A phenylalanine on a strand of LptC, the LPS export ABC transporter protein, lies where two parts of a 63-residue minibinder meet this target.

Target sequence: MKFSRLYDTKSIAAIYLVAMFFSCANNANEVKELFASKNLPIGVVKNFRHMYKDTEQVSSKLESSLMKDFSNREHPYNEFPEGIKIITYKNKGKDSVTITGDYALSYLKTQISEIKGHVVIVNHTDGTQLETDQLFWDETTNYFFSEKKFILTSETNTILGVGFESKQDLTEFLAKKMTGEVETIEE

Starting binder: MEHEMNFNNEEDGKDYTLLIKDGKVYVKISKNGEEADYVPFEDLSEELKKKVISLFPSFFKFQ

Structure prediction before any mutation:
């Protein structure tokens, strides 16, 4: 009687605790699923390409193996978790800039993009190259900026520093803190 | 001004192309690289319109 009652009470309490944990876990899972649905994309597509043309000429291209559409968020964005390649063109396609990175977010209301992980920017007109871990791109002003370390390489020198701003063709480049400079010498 | 977007829907294995030209939206849907024609978005069935919107909702919000 005592043993049976204690076993029954402990089994009932364990069932209630397990059911409360399953109910709390189910309610926590429902709450997690609700928060996850708020964090879930409303669109997922593969091999995403975007081409923008102006007057019969391609003005930009974007490529990524995976795009997640989070336009259901209060601050809508697209996510590119497998990386991104962007090419922009000027001067009837004679001048181009390539941007690559391992990860990107594109904010749809503000038109600011964040590109992260092995970020490389090349101006193919003059061969200037910028390497960094993070790039912010304001697409409304065509402006680059970051607080991260960078390496800027040109035909004549290589500049190292922390923090930068420039136009999206790497002209008007401003190093916030220059930490080194090495002259580039060609044979 | 025109925008062209290409992507693949993994669930149906089809390639989608969305084109904005002169303020109108056109859709091309193909499978296995087969040739397909652009169809004005407004000429699609209502079911297909909803499917296309569900694949890339931000395209239709921010055009």
């Amino acid at each position: 009687m005592k043993f049976s009652r204690l076993y029954d009470t402990k089994s009932i309490a364990a069932i209630y605790l397990v059911a409360m944990f399953f109910s709390c876990a189910n309610n926590a899972n429902e709450v997690k699923e609700l928060f996850a649905s708020k964090n879930l994309p409303i669109g997922v597509v593969k091999n995403f390409r975007h081409m923008y043309k102006d007057t019969e000429q391609v003005s930009s291209k974007l490529e990524s193996s995976l795009m997640k559409d989070f336009s259901n968020r209060e601050h809508p964005y697209n996510e590119f978790p497998e990386g991104i390649k962007i090419i922009t063109y000027k001067n009837k396609g004679k001048d181009s800039v390539t941007i690559t990175g391992d990860y990107a977010l594109s904010y749809l209301k503000t038109q600011i993009s964040e590109i992260k992980g092995h970020v490389v920017i090349v101006n193919h007109t003059d061969g200037t190259q910028l390497e960094t871990d993070q790039l912010f791109w304001d697409e409304t002003t065509n402006y680059f900026f970051s607080e991260k370390k960078f390496i800027l390489t040109s035909e004549t020198n290589t500049i190292l520093g922390v923090g930068f701003e420039s136009k999206q063709d790497l002209t008007e480049f401003l190093a916030k803190k220059m930490t080194g400079e090495v002259e580039t010498i060609e044979e | 001004m025109e925008h062209e977007m290409n992507f693949n829907n993994e669930e149906d294995g089809k390639d989608y192309t969305l084109l904005i030209k002169d303020g109108k939206v056109y859709v091309k849907i193909s499978k296995n690289g087969e040739e397909a024609d652009y169809v004005p978005f407004e000429d699609l069935s209502e079911e297909l319109k909803k499917k296309v919107i569900s694949l890339f909702p931000s395209f239709f919000k921010f055009q």

That residue is the target's Phe48, and the binder's Met5, Phe7 and Phe56 gather around it. The binder's first strand pairs with the target through backbone hydrogen bonds at Lys46, Arg49, Met51 and Lys53, while its second helix reaches the target's Asp69, Pro76 and Leu108.

All structures here are predictions, and each effect on binding is computed from the modelled interface rather than measured. Each step makes one edit to the baseline, the best binder so far.

## Step 1: Position 59

What happens when the binder's Phe59, in the second helix, gains a hydroxyl?

Phe59 to Tyr is predicted to be very harmful. Phe59 has no steady contact with the target, yet the edited binder cannot be placed with confidence. The contacts do not explain this, and the starting design remains the baseline.

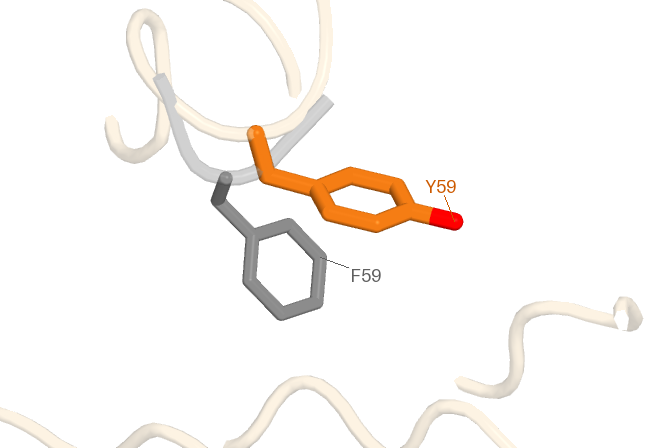
Phe59 to Tyr, with the old side chain gray and the new one orange; target residues, blue in close-ups, are too distant to appear. The close-ups each come from a single predicted structure, whose polar contacts are dashed; the discussion ignores those that don't recur across predictions.

## Step 2: Position 62

How does the same swap fare further along that helix?

With Phe62 to Tyr, predicted affinity rises. The ring still rests against the target's Pro76 and Leu108 and now reaches Ser71, although the binder's Met1 and Glu2 lose some packing. A ring with a polar tip plausibly suits these partly polar loops. The edit joins the baseline.

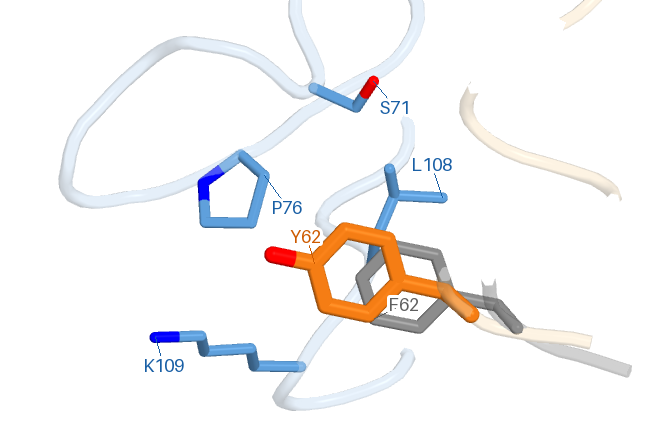
Phe62 to Tyr, with the target's Ser71, Pro76, Leu108 and Lys109.

## Step 3: Position 4

What does a large ring do in place of a glutamate on the first strand?

Glu4 to Trp leaves predicted affinity about level. The backbone hydrogen bond to the target's Met51 persists, and the indole adds packing against Met51 and Lys53. The extra contact brings no evident benefit, so Glu4 stays.

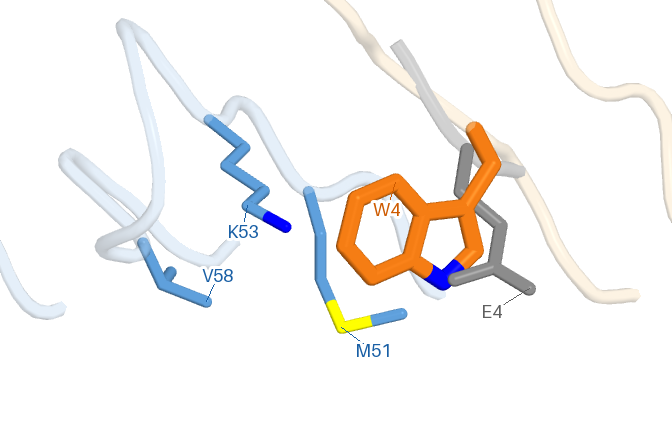
Glu4 to Trp, beside the target's Met51, Lys53 and Val58.

## Step 4: Position 57

Can alanine stand in for the proline of the second helix?

Pro57 to Ala comes out far behind in the prediction. Proline touches the target's Ile42 and Asp69, whereas alanine keeps only Ile42. The binder's neighbouring Phe56 also loses the target's Phe48 and Met67. Proline's rigid ring may hold this stretch in position, and it is retained.

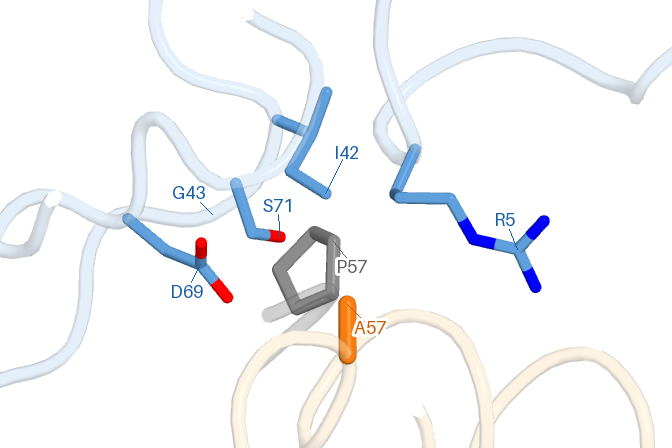
Pro57 to Ala, with target residues including Ile42, Gly43 and Asp69.

## Step 5: Position 59

With Tyr62 in place, how does tyrosine fare at position 59?

Predicted affinity falls with Phe59 to Tyr. Neither ring makes steady contact with the target, so the cause is unclear. One possibility, fitting both attempts, is that the hydroxyl disturbs the binder's own packing. Phe59 stays.

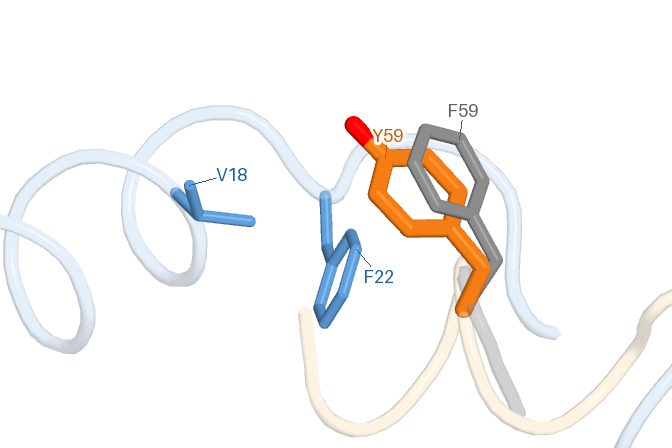
Phe59 to Tyr, with the old binder laid onto the new pose, near the target's Val18 and Phe22.

## Step 6: Position 6

Does a longer amide on the pairing strand matter?

Asn6 to Gln is predicted to be harmless, with no clear gain. Both residues lie against the target's Arg49 and form a backbone hydrogen bond with it, which needs no particular side-chain length. The baseline keeps Asn6.

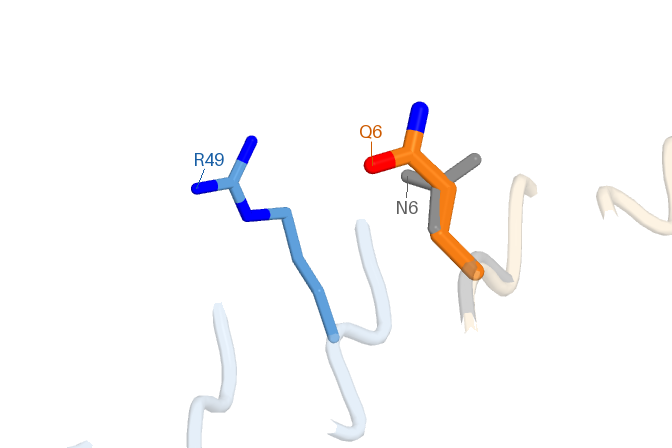
Asn6 to Gln, next to the target's Arg49.

## Step 7: Position 7

What follows from trimming the next residue's side chain to a methyl?

Phe7 to Ala makes predicted affinity fall sharply. Phenylalanine contacts the target's Val45 and Phe48, but alanine reaches only Val45. The binder's Met5 also loses the target's Phe48, and its Phe56 loses Met67. A new contact from the binder's Leu55 to Val45 apparently cannot compensate for a loosened hydrophobic cluster. The edit is dropped.

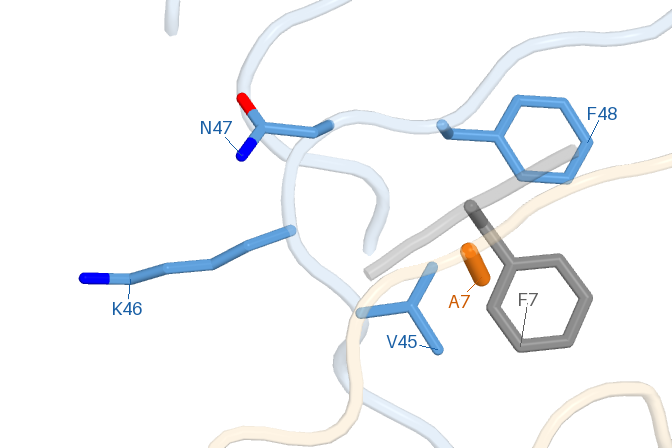
Phe7 to Ala, with the old binder laid onto the new pose, beside target residues Val45 through Phe48.

## Step 8: Position 5

How does a branched side chain compare with the flexible methionine on this strand?

Met5 to Ile comes out ahead in the prediction. Both residues sit against the target's Phe48 and His50, so the contacts alone do not explain the gain. Isoleucine branches at its beta carbon and favors strand geometry, which may steady the pairing. Ile5 is carried forward alongside Tyr62.

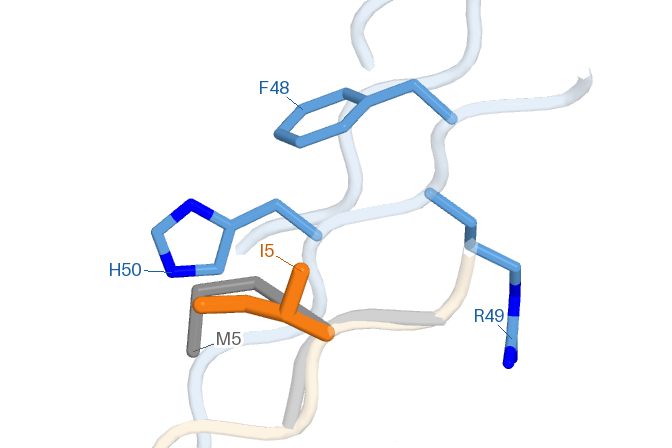
Met5 to Ile, with the target's Phe48, Arg49 and His50.

## Step 9: Position 7

Is alanine enough at position 7 now that Ile5 sits nearby?

Phe7 to Ala is predicted to be very harmful on this baseline too. The position keeps the target's Val45 but loses Phe48, and the binder shifts. Its Phe56 parts from the target's Phe48 and Met67, suggesting that the Phe7 ring supports contacts beyond its own. Phe7 stays.

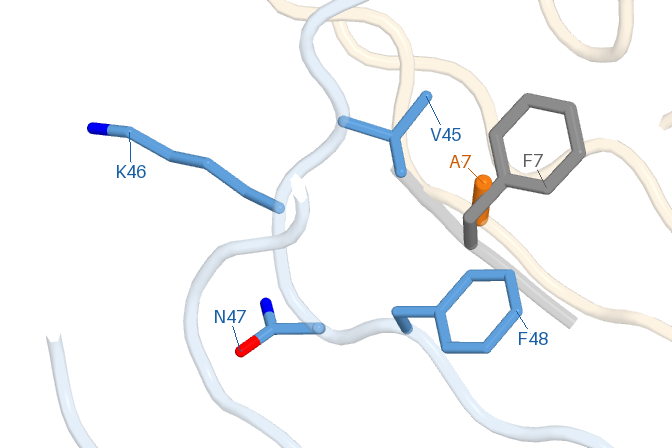
Phe7 to Ala, with the target's Val45, Lys46, Asn47 and Phe48.

## Step 10: Position 5

Does it matter where the side chain at position 5 branches?

Ile5 to Leu comes out behind in the prediction. Leucine meets the same target residues, Phe48 and His50. Like methionine, it lacks a beta branch, so shape or strand preference may be what sets isoleucine apart. The baseline keeps Ile5.

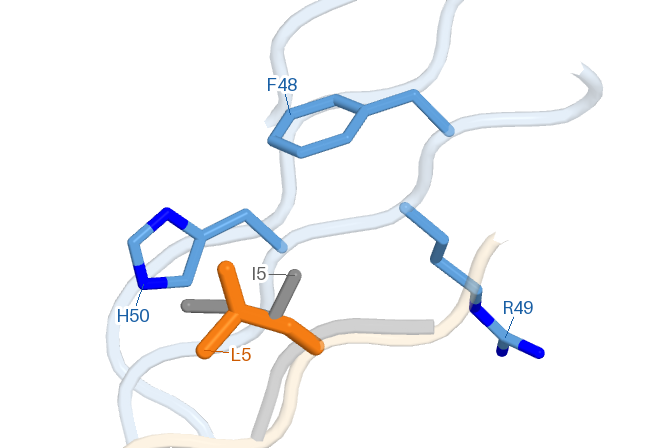
Ile5 to Leu, beside the target's Phe48, Arg49 and His50.

## Step 11: Position 6

How does the longer amide behave next to Ile5?

Predicted affinity holds roughly steady with Asn6 to Gln. In this baseline, Asn6 has a side-chain hydrogen bond to the target's Arg49. Glutamine trades it for packing while preserving the backbone bond, which seems to matter more. The edit is not adopted.

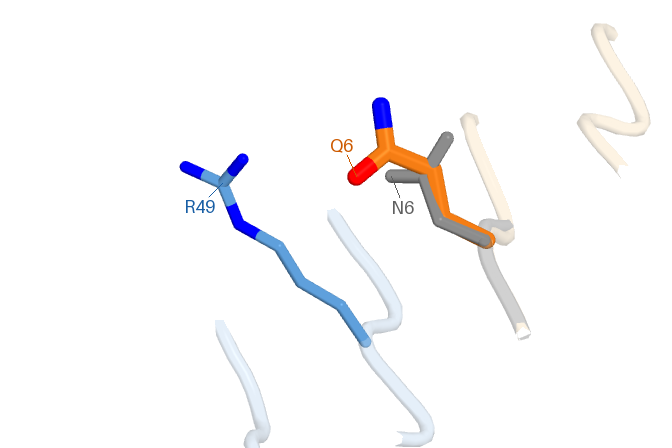
Asn6 to Gln, with the target's Arg49.

## Step 12: Position 7

Can a polar side chain of moderate length take the place of the ring?

Phe7 to Gln comes out far behind in the prediction. Phenylalanine rests on the target's Val45 and Phe48, while the glutamine variant yields no reliable arrangement from which to read contacts. An amide is probably a poor match for that nonpolar pair. The baseline is unchanged.

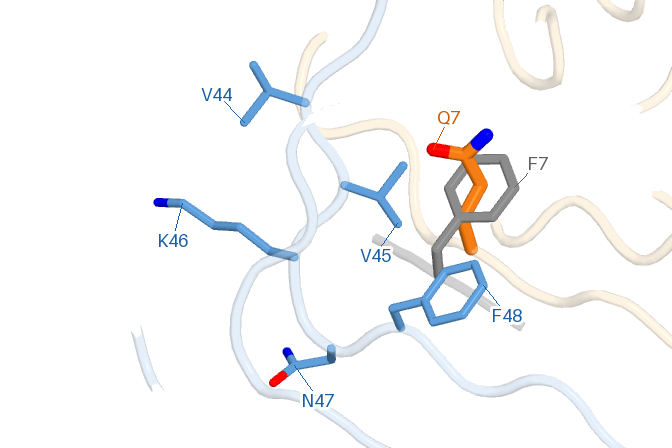
Phe7 to Gln, with target residues Val44 through Phe48.

## Step 13: Position 4

What does tyrosine do in place of the binder's charged Glu4?

Glu4 to Tyr is predicted to be harmful. The backbone bond and packing with the target's Met51 survive, but a salt bridge to its Arg49 disappears. Glu4 lacked that bridge in the baseline of step 3, which may explain why tryptophan made little difference there. Glu4 is kept.

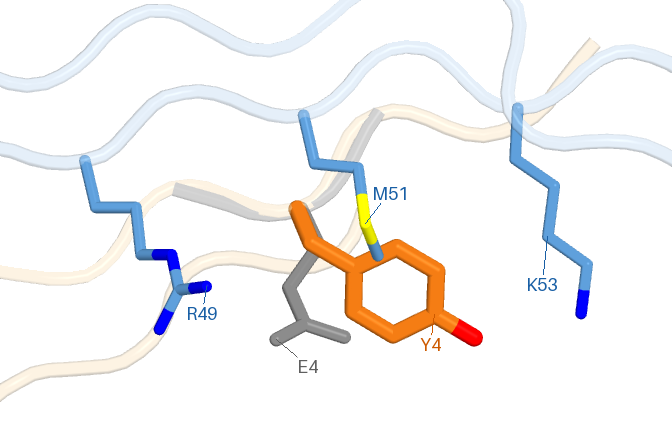
Glu4 to Tyr, beside the target's Arg49, Met51 and Lys53.

## Step 14: Position 7

Does a hydrophobic, strand-favoring side chain suit position 7?

Predicted affinity falls steeply with Phe7 to Ile. The modelled placement becomes too uncertain to say what replaces the ring's contacts with the target's Val45 and Phe48. Taken with alanine and glutamine, this suggests that the ring's size and flat shape matter as well as its hydrophobicity. Phe7 remains.

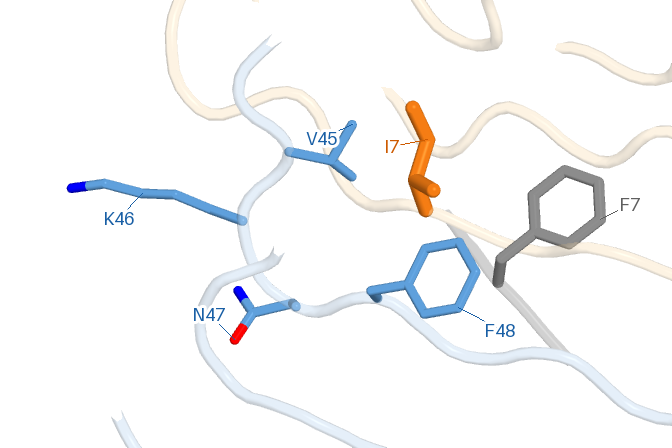
Phe7 to Ile, near target residues Val45 through Phe48.

## Step 15: Position 8

What does a small, branched polar residue do at position 8?

Asn8 to Thr is predicted to be essentially neutral. Either residue lies against the target's Lys46 and pairs with its backbone, so the interaction appears indifferent to this swap. Asn8 stays.

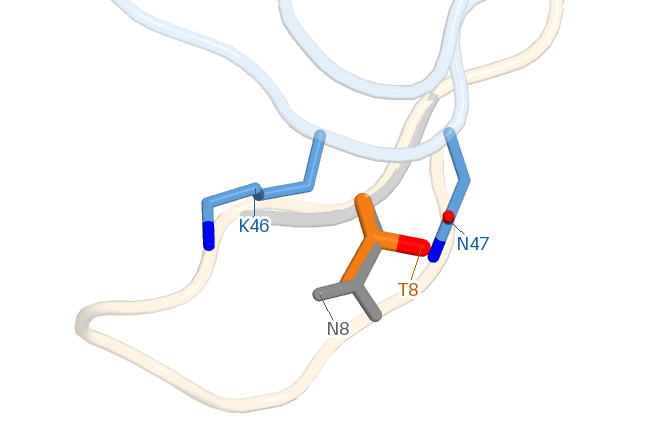
Asn8 to Thr, with the target's Lys46 and Asn47.

## The resulting binder

The best design carries Met5 to Ile and Phe62 to Tyr. It comes out far ahead of the start in the prediction, with a confidently modelled interface.

Final binder: MEHEINFNNEEDGKDYTLLIKDGKVYVKISKNGEEADYVPFEDLSEELKKKVISLFPSFFKYQ

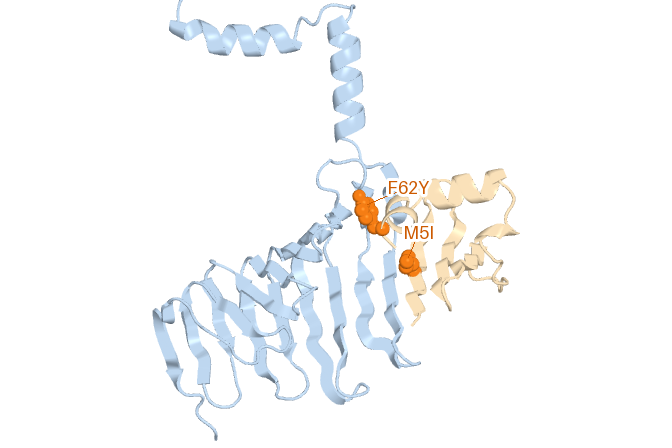
The whole final complex, with the target pale blue, the binder pale orange, and the edited side chains Ile5 and Tyr62 as orange spheres.

## What LptC wants from a binder

The predictions favor a binder strand paired along the target from Lys46 to Lys53, with a hydrophobic cluster around the target's Phe48. The binder builds that cluster from an aromatic Phe7, a beta-branched Ile5 and the loop residue Phe56, which is never edited. Binder positions 6 and 8 pair through the backbone and accept the similar polar residues tried, while Glu4 can offer a negative charge to the target's Arg49.

In the binder's second helix, the predictions favor a rigid Pro57, phenylalanine at 59, and tyrosine at 62 against the target's Pro76 and Leu108. The binder's Ser58, also unedited, supplies hydrogen bonds to the target's Asp69 and Asn78.

The edits to avoid most, by predicted affinity, are alanine, glutamine or isoleucine at binder position 7, alanine at 57 and tyrosine at 59. Leucine at 5 and tyrosine at 4 carry smaller predicted costs.